Fitting a nanobody to a helix and strand of superoxide dismutase

Exposed aromatic and aliphatic side chains pose a chemical problem: a binder must shield them from water without crowding them, while also accommodating their polar neighbors. This site on a superoxide dismutase from Pseudomonadota has a helix bearing lysine, leucine, tryptophan and phenylalanine, next to a strand bearing histidine. All structures and binding effects described here come from computation, and none has been tested in the laboratory.

Target sequence: MKTFVILTRRADGAAEHFKRLAKPEVLHVWQGFADGIVRAVHGLVAGPGAAFELESATFEEARDYIEALPYVRENLLHVQYCALKPFSDYEKLVSA

Starting nanobody: QVQLVESGGGLVQAGGSLRLSCAASGSILKIAVVGWYRQAPGKERELVAAIMDDDLTEYADSVKGRFTISRDNAKNTVYLQMNSLKPEDTAVYYCNFFIVRKEGGWYEYSLYWGKGTPVTVSS

Computed backbone of the complex, before any changes:
Amino acid sequence: MKTFVILTRRADGAAEHFKRLAKPEVLHVWQGFADGIVRAVHGLVAGPGAAFELESATFEEARDYIEALPYVRENLLHVQYCALKPFSDYEKLVSA
Amino acid sequence: QVQLVESGGGLVQAGGSLRLSCAASGSILKIAVVGWYRQAPGKERELVAAIMDDDLTEYADSVKGRFTISRDNAKNTVYLQMNSLKPEDTAVYYCNFFIVRKEGGWYEYSLYWGKGTPVTVSS
Repeated sequence: MKTFVILTRRADGAAEHFKRLAKPEVLHVWQGFADGIVRAVHGLVAGPGAAFELESATFEEARDYIEALPYVRENLLHVQYCALKPFSDYEKLVSA
Repeated sequence: QVQLVESGGGLVQAGGSLRLSCAASGSILKIAVVGWYRQAPGKERELVAAIMDDDLTEYADSVKGRFTISRDNAKNTVYLQMNSLKPEDTAVYYCNFFIVRKEGGWYEYSLYWGKGTPVTVSS
């Protein structure tokens, strides 16, 4: 199943914590790509943050991966999950 | 646009040594992490070693003290020196490069995999 995750910087996060955790964060993301759970990561246009595209057997696997990110474990980011399903709503428009 | 070429695999007797190489070519802004994975027949692919852009390294417990990862940034090449080889090290070895690229004004992380190089350790 596919899950999109939006991660945004908390206003109260100190910049030195991001610097200290940057290397562990990159290693965790690299591992996610290597294991196939992370399919893409993009920056946000509107402000500091990232969008993750995840692929996993269950939502709990996606959540567990994200919760283990150093920045998330240290409560430096807001996290918003969007669990996804195949889109089928256009078929309803044809049947009317 | 990025290509990885692995080399240095082959057949070796237990207790012997091999040196694997993985060279990257193409449009590369920065290499963040390079790793070696291996997959034995009937087993899941497993991490062997990784090296970061600041030379921080990590190793699987099963290879610590026997394998050494190193790099040559001028050649965009990473090496895996494998000493004291055992039959259980028999696998196909894959490198991967975690690379920052610039695409249309954006920076993107992408992971590139090599095709694999087989290593066989005979008793």

Residues are numbered sequentially along each chain, without an antibody numbering scheme. Swaps always refer to the binder, and each variant is compared with the baseline, the best design so far.

At the start, the binder's Val33, Tyr37, Leu47, Ala50, Asn96 and Phe98 surround target Trp30, with Asn96 also hydrogen bonding to it. Binder Met52 lies along the helix, Asp53 forms a salt bridge with target Lys23, and Leu111 and Trp113 cover target Ala34.

The first variant, D53R/D54L/F98G/L111T, ranks far lower. No reliable pose emerges, so only the old contacts offer clues. In CDR2, arginine replaces the acid that paired with target Lys23. In CDR3, glycine removes a ring that covered target Val26, Val29, Trp30 and Phe33. Either could be costly.

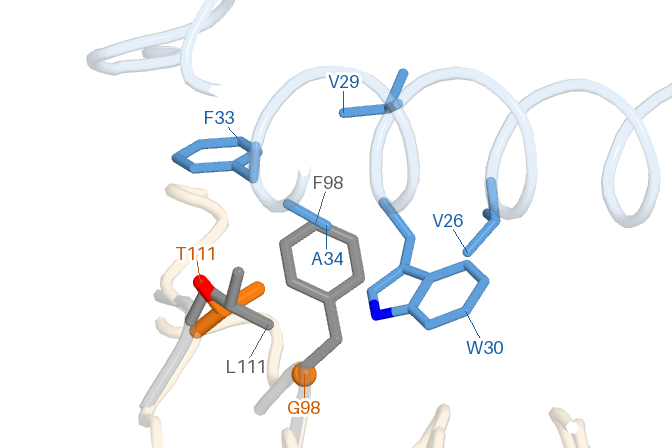
L111T and F98G overlaid on the baseline pose near target Trp30 and Phe33, with old side chains gray, new ones orange and target residues blue. Dashes in these pictures mark polar contacts in a single prediction; a bond that most other predictions lack is treated as absent in the text.

D53N/Y109S/L111V is predicted to impair binding severely, and its placement is uncertain. Asparagine cannot keep the salt bridge to target Lys23, and valine may be too short to reach target Phe33 and Ala34 as Leu111 does.

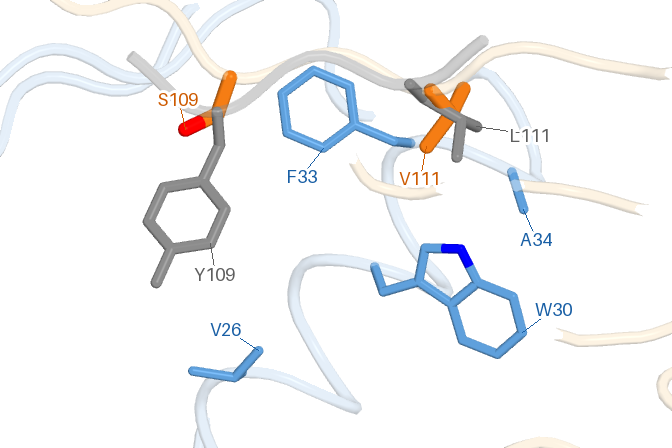
L111V and Y109S near target Val26, Phe33 and Ala34.

With V33Y/M52W/W106I/E108N, predicted binding is much weaker and the model settles on no clear pose. Binder Val33 and Met52 already fit against the helix at target Leu27, so large rings may find no room there.

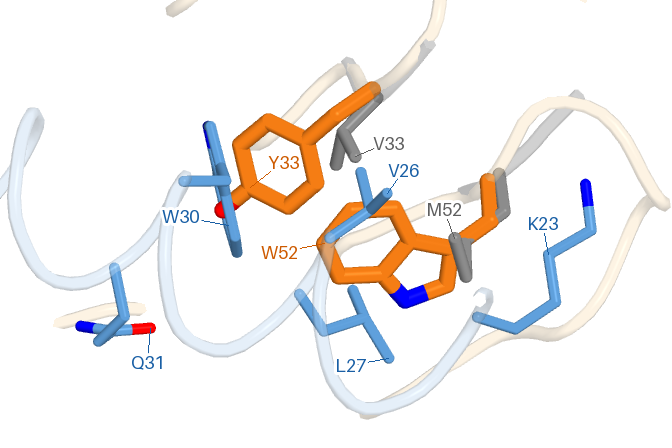
M52W and V33Y overlaid on the baseline pose near target Leu27 and Trp30.

A32Y/Y107E/Y109L ranks higher and becomes the baseline. In CDR1, Tyr32 rests against target Val26, which alanine only grazed, and this extra burial plausibly helps. Glu107 has no lasting contact, Leu109 just brushes the helix, and binder Trp106 leaves target Val45.

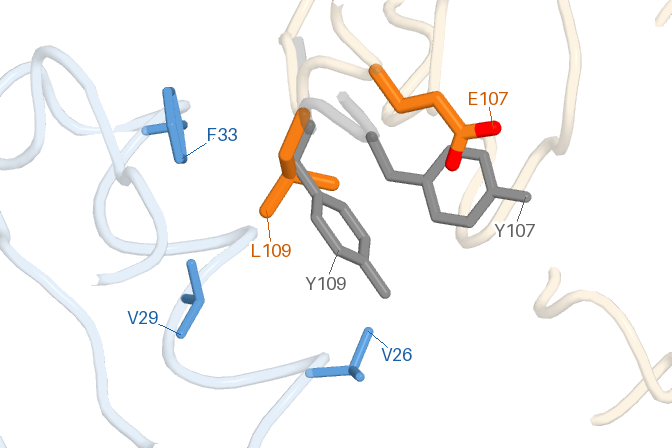
Y109L and Y107E with target Val26, Val29 and Phe33.

M52L/S110M leaves predicted binding about the same, so the baseline stays. Leu52 keeps the contact with target Leu27 but gives up those methionine made with Lys23 and Val26, apparently at little cost. Met110 finds no steady partner.

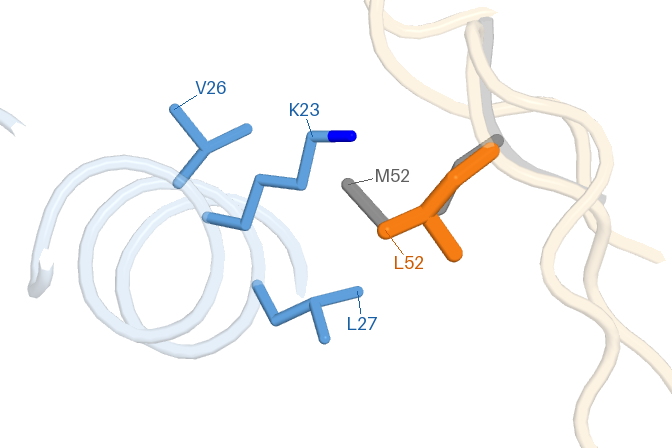
M52L beside target Lys23, Val26 and Leu27.

M52V/N96W/F98L ranks far lower, without a dependable pose. Binder Asn96 both touched and hydrogen bonded to target Trp30. A bulky indole probably disrupts that arrangement, although the other swaps also shrink side chains facing the helix.

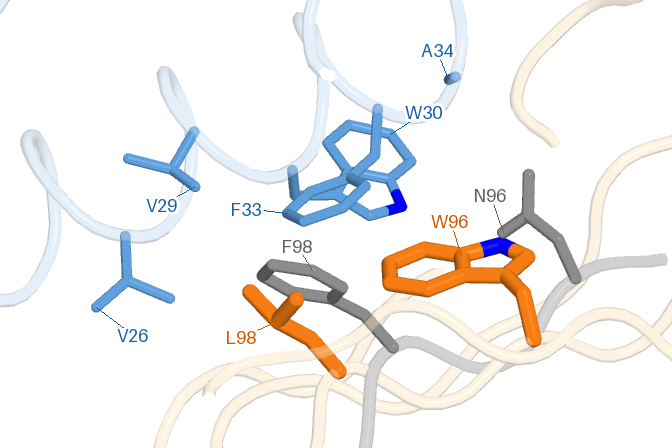
F98L and N96W near target Trp30 and Phe33.

Predicted binding also drops sharply for Y32I/G35V/D54Y/L111H, which cannot be placed with confidence. Binder Asp54, salt bridged to target Lys23 in this baseline, loses its charge. Meanwhile a polar histidine replaces the leucine covering target Phe33 and Ala34.

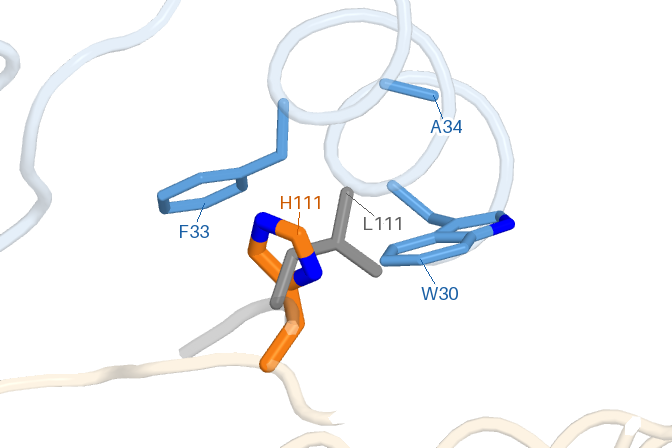
L111H near target Trp30, Phe33 and Ala34.

Y32L/M52W/F98L is predicted to impair binding greatly and yields no trustworthy pose. All the replaced residues touched target Val26, so reshaping them together may spoil the fit along the helix.

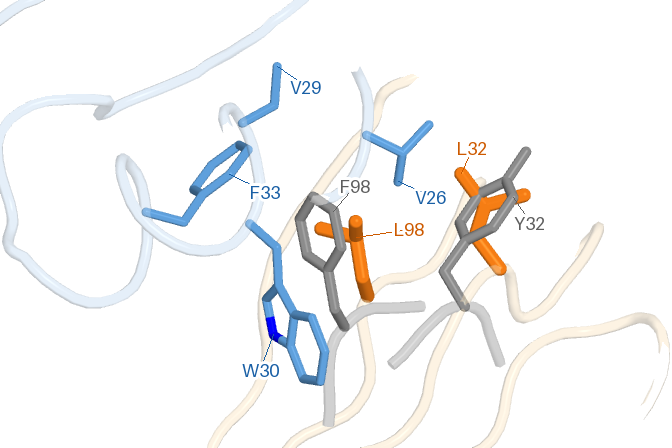
F98L and Y32L near target Val26 and Trp30.

L29Y/L56D is predicted to improve binding and is carried forward. Leu56 in CDR2 had no steady contact, whereas Asp56 lies against target Lys23 and forms a salt bridge. Binder Asp53 loses its own bridge, while Asp54 keeps its bridge but packs less closely. Since binder Tyr29 stays off the target, a better placed negative charge is the likelier explanation.

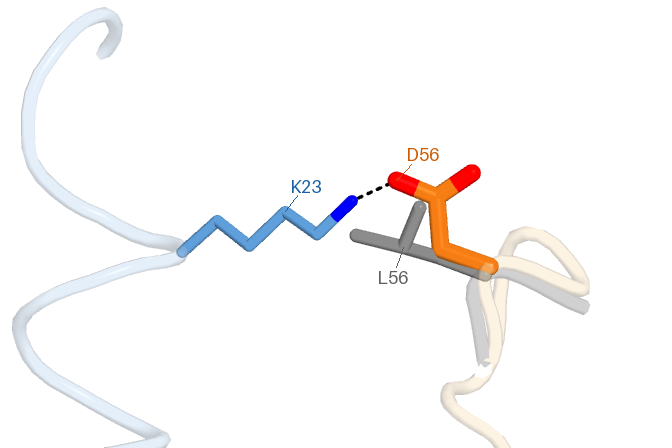
L56D beside target Lys23.

Y32F/F98P/L109S/L111I falls far below the new baseline, with no convincing pose. Proline cannot fill the space that Phe98 occupied against target Trp30 and Phe33, and it may distort the backbone of CDR3.

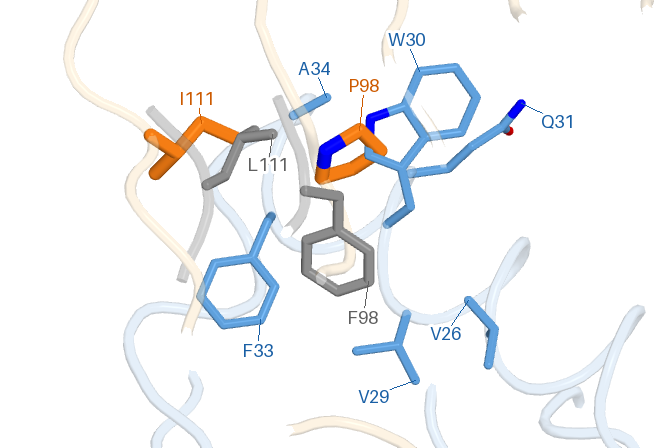
F98P and L111I overlaid on the baseline pose near target Trp30, Phe33 and Ala34.

For Y32L/V33I/F98L/G104E, predicted binding is weaker. Leu98 keeps target Trp30 and Phe33 but no longer reaches Val26 or Val29, and binder Asp56 packs less against target Lys23. Yet binder Ile33 extends to target Val26 and Leu27, Glu108 meets target His42, and Leu109 gains a backbone hydrogen bond to target Val41. The contacts do not readily explain the decline.

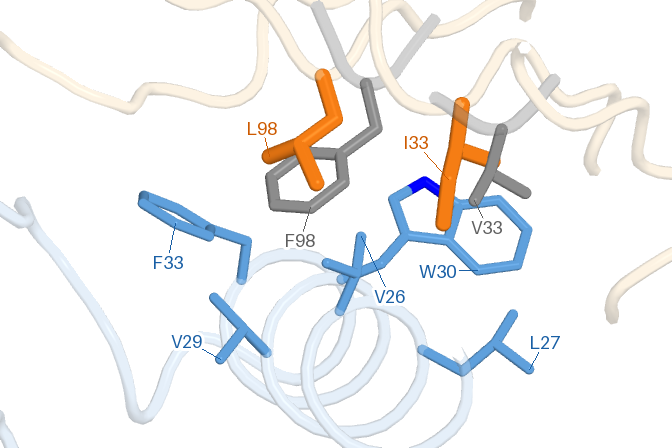
F98L and V33I with target Val26, Leu27, Trp30 and Phe33.

D54S/D56N/F98Y/L109I ranks much lower, and its pose is unresolved. The acids paired with target Lys23 both become neutral, and tyrosine brings a hydroxyl into the nonpolar patch around target Trp30. Either could explain the loss.

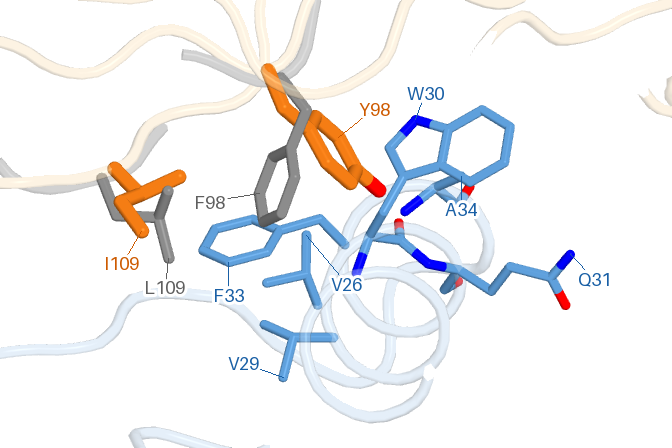
F98Y and L109I overlaid on the baseline pose near target Val29, Trp30 and Phe33.

E58I/F98L/G104E/S110M gives stronger predicted binding and takes over as the baseline. Ile58 covers target Leu27, a nonpolar surface that glutamate left unused. Met110 settles on target Ala40, and binder Glu107 forms a backbone hydrogen bond with target Gly43. Leu98 again touches target Trp30 and Phe33, while Glu104 stays clear. F98L and G104E also appeared together in a weaker variant, so the accompanying swaps evidently matter.

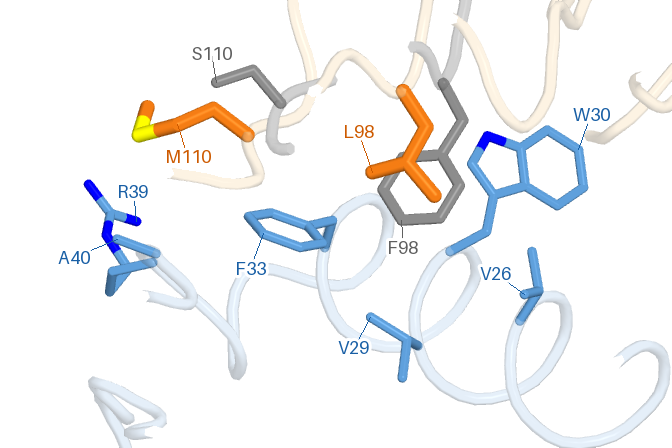
F98L and S110M with target Trp30, Phe33, Arg39 and Ala40.

M52L/L109Y/M110R ranks far lower. Tyr109 preserves leucine's contacts with target Phe33 and Val41, including the backbone hydrogen bond. However, Arg110 abandons target Ala40, perhaps repelled by the neighboring Arg39, and Leu52 retains only target Lys23.

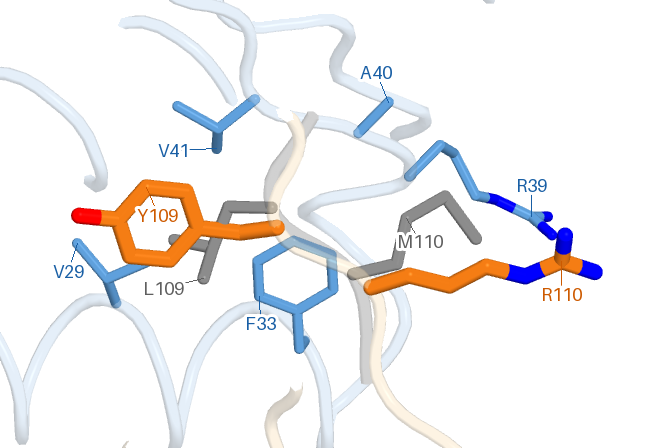
L109Y and M110R with target Phe33, Arg39, Ala40 and Val41.

V34M/M52L/E103D/W106H ranks higher, and all its swaps are kept. Trp106 had no steady partner in the baseline, but the smaller, more polar His106 packs against target His42 and hydrogen bonds to it. This is a plausible source of the gain, though it is not isolated. Leu52 holds target Lys23 and Leu27, while binder Met34 and Asp103 make no lasting contact.

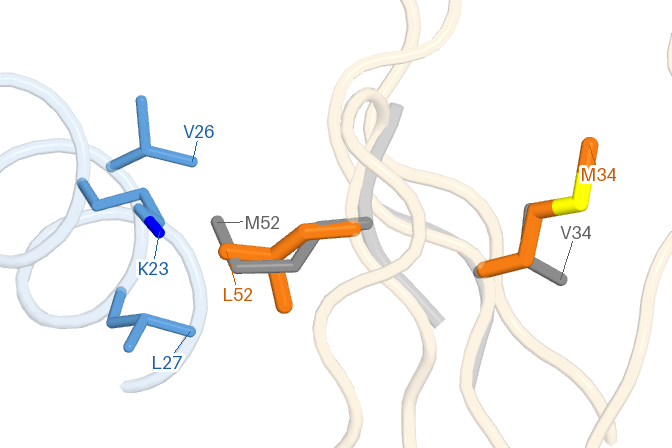
M52L and V34M with target Lys23, Val26 and Leu27.

With L52F/D56E/L111K, predicted binding is far weaker. Glu56 keeps the salt bridge and Phe52 adds target Val26. Lys111, however, hydrogen bonds to the backbone of target Phe33 while losing the leucine's packing against Trp30 and Ala34. Binder Ile58, His106 and Trp113 also lose packing, suggesting that the new charge or the larger ring unsettles the wider interface.

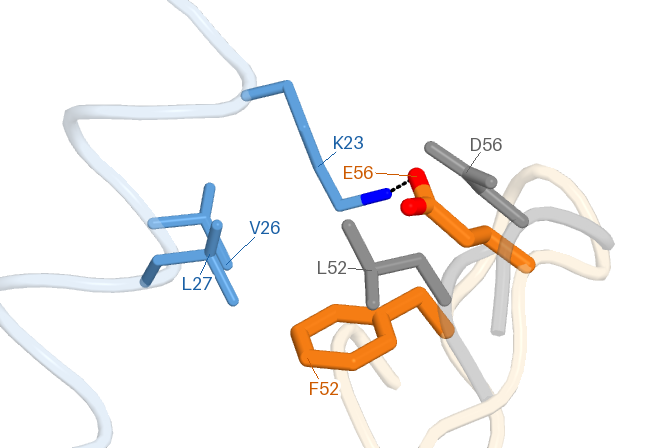
L52F and D56E with target Lys23, Val26 and Leu27.

K30R/V100L ranks about level with the baseline and is not kept. Neither binder position engages the target before or after the swap. His106 and Met110 lose their packing on the target strand, with little net effect.

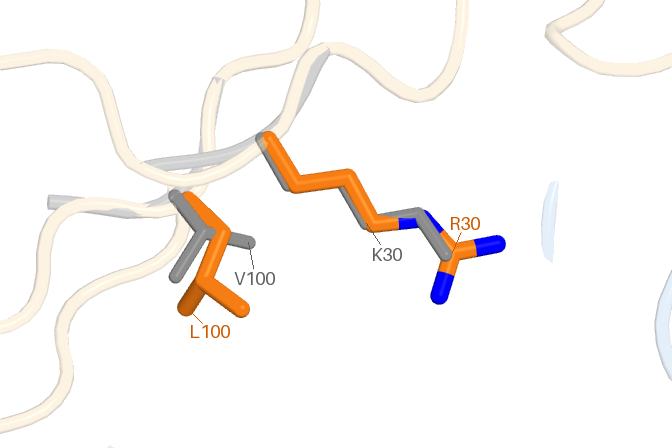
K30R and V100L, with no target residue close enough to be drawn.

G35K/A50P/N96S is predicted to impair binding heavily. Ser96 loses the hydrogen bond to target Trp30 and scarcely reaches it, and Pro50 loses contact too. Lys35 now presses on that ring, where glycine left space. Binder contacts with target Leu27 and Ala34 also loosen, consistent with a distorted pocket around the tryptophan.

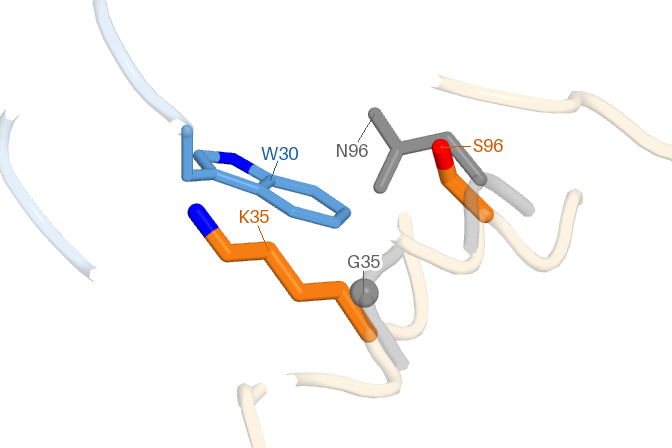
N96S and G35K around target Trp30.

V33K/D56Y/L98I/L109I ranks far lower and has no credible pose. Lysine puts a charge where binder Val33 met target Trp30, and tyrosine removes a salt bridge to target Lys23. The isoleucines branch closer to the backbone than leucine and may fit target Phe33 less well.

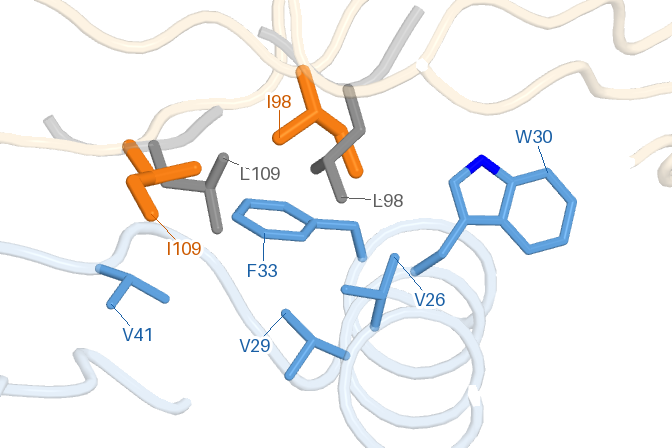
L109I and L98I near target Trp30, Phe33 and Val41.

The best design overall is the baseline reached with V34M/M52L/E103D/W106H. It ranks far above the starting nanobody, has a confidently modeled interface, and also carries A32Y/Y107E/Y109L, L29Y/L56D and E58I/F98L/G104E/S110M.

Final nanobody: QVQLVESGGGLVQAGGSLRLSCAASGSIYKIYVMGWYRQAPGKERELVAAILDDDDTIYADSVKGRFTISRDNAKNTVYLQMNSLKPEDTAVYYCNFLIVRKDEGHEELMLYWGKGTPVTVSS

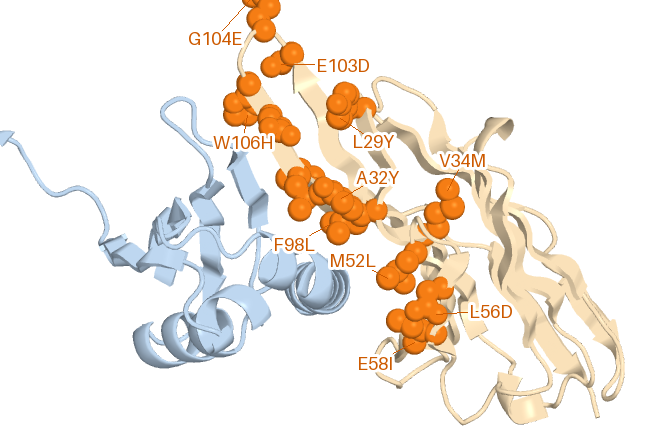
The final complex, with the target pale blue, the binder pale orange and side chains that differ from the start as orange spheres.

The predictions favor a snug, uncharged pocket for target Trp30, built from binder Val33, Tyr37, Leu47, Ala50 and Leu98, with Asn96 supplying a hydrogen bond. Hydrophobic side chains cover the rest of the helix: binder Tyr32 on target Val26, Leu52 and Ile58 on target Leu27, and Leu111 and Trp113 toward target Ala34. Target Lys23 is best met by acids, here binder Asp54 and Asp56. Along the strand, the favored design has backbone hydrogen bonds from binder positions 107 and 109, Met110 on target Ala40, and His106 paired with target His42.

The predictions argue against neutralizing the CDR2 acids, placing large rings at binder position 52, or introducing positive charge at positions 33, 35, 110 or 111. They also favor leaving Asn96 and Leu111 intact and keeping phenylalanine or leucine at position 98. Because swaps always came in groups, these preferences are inferences about each position within its surroundings.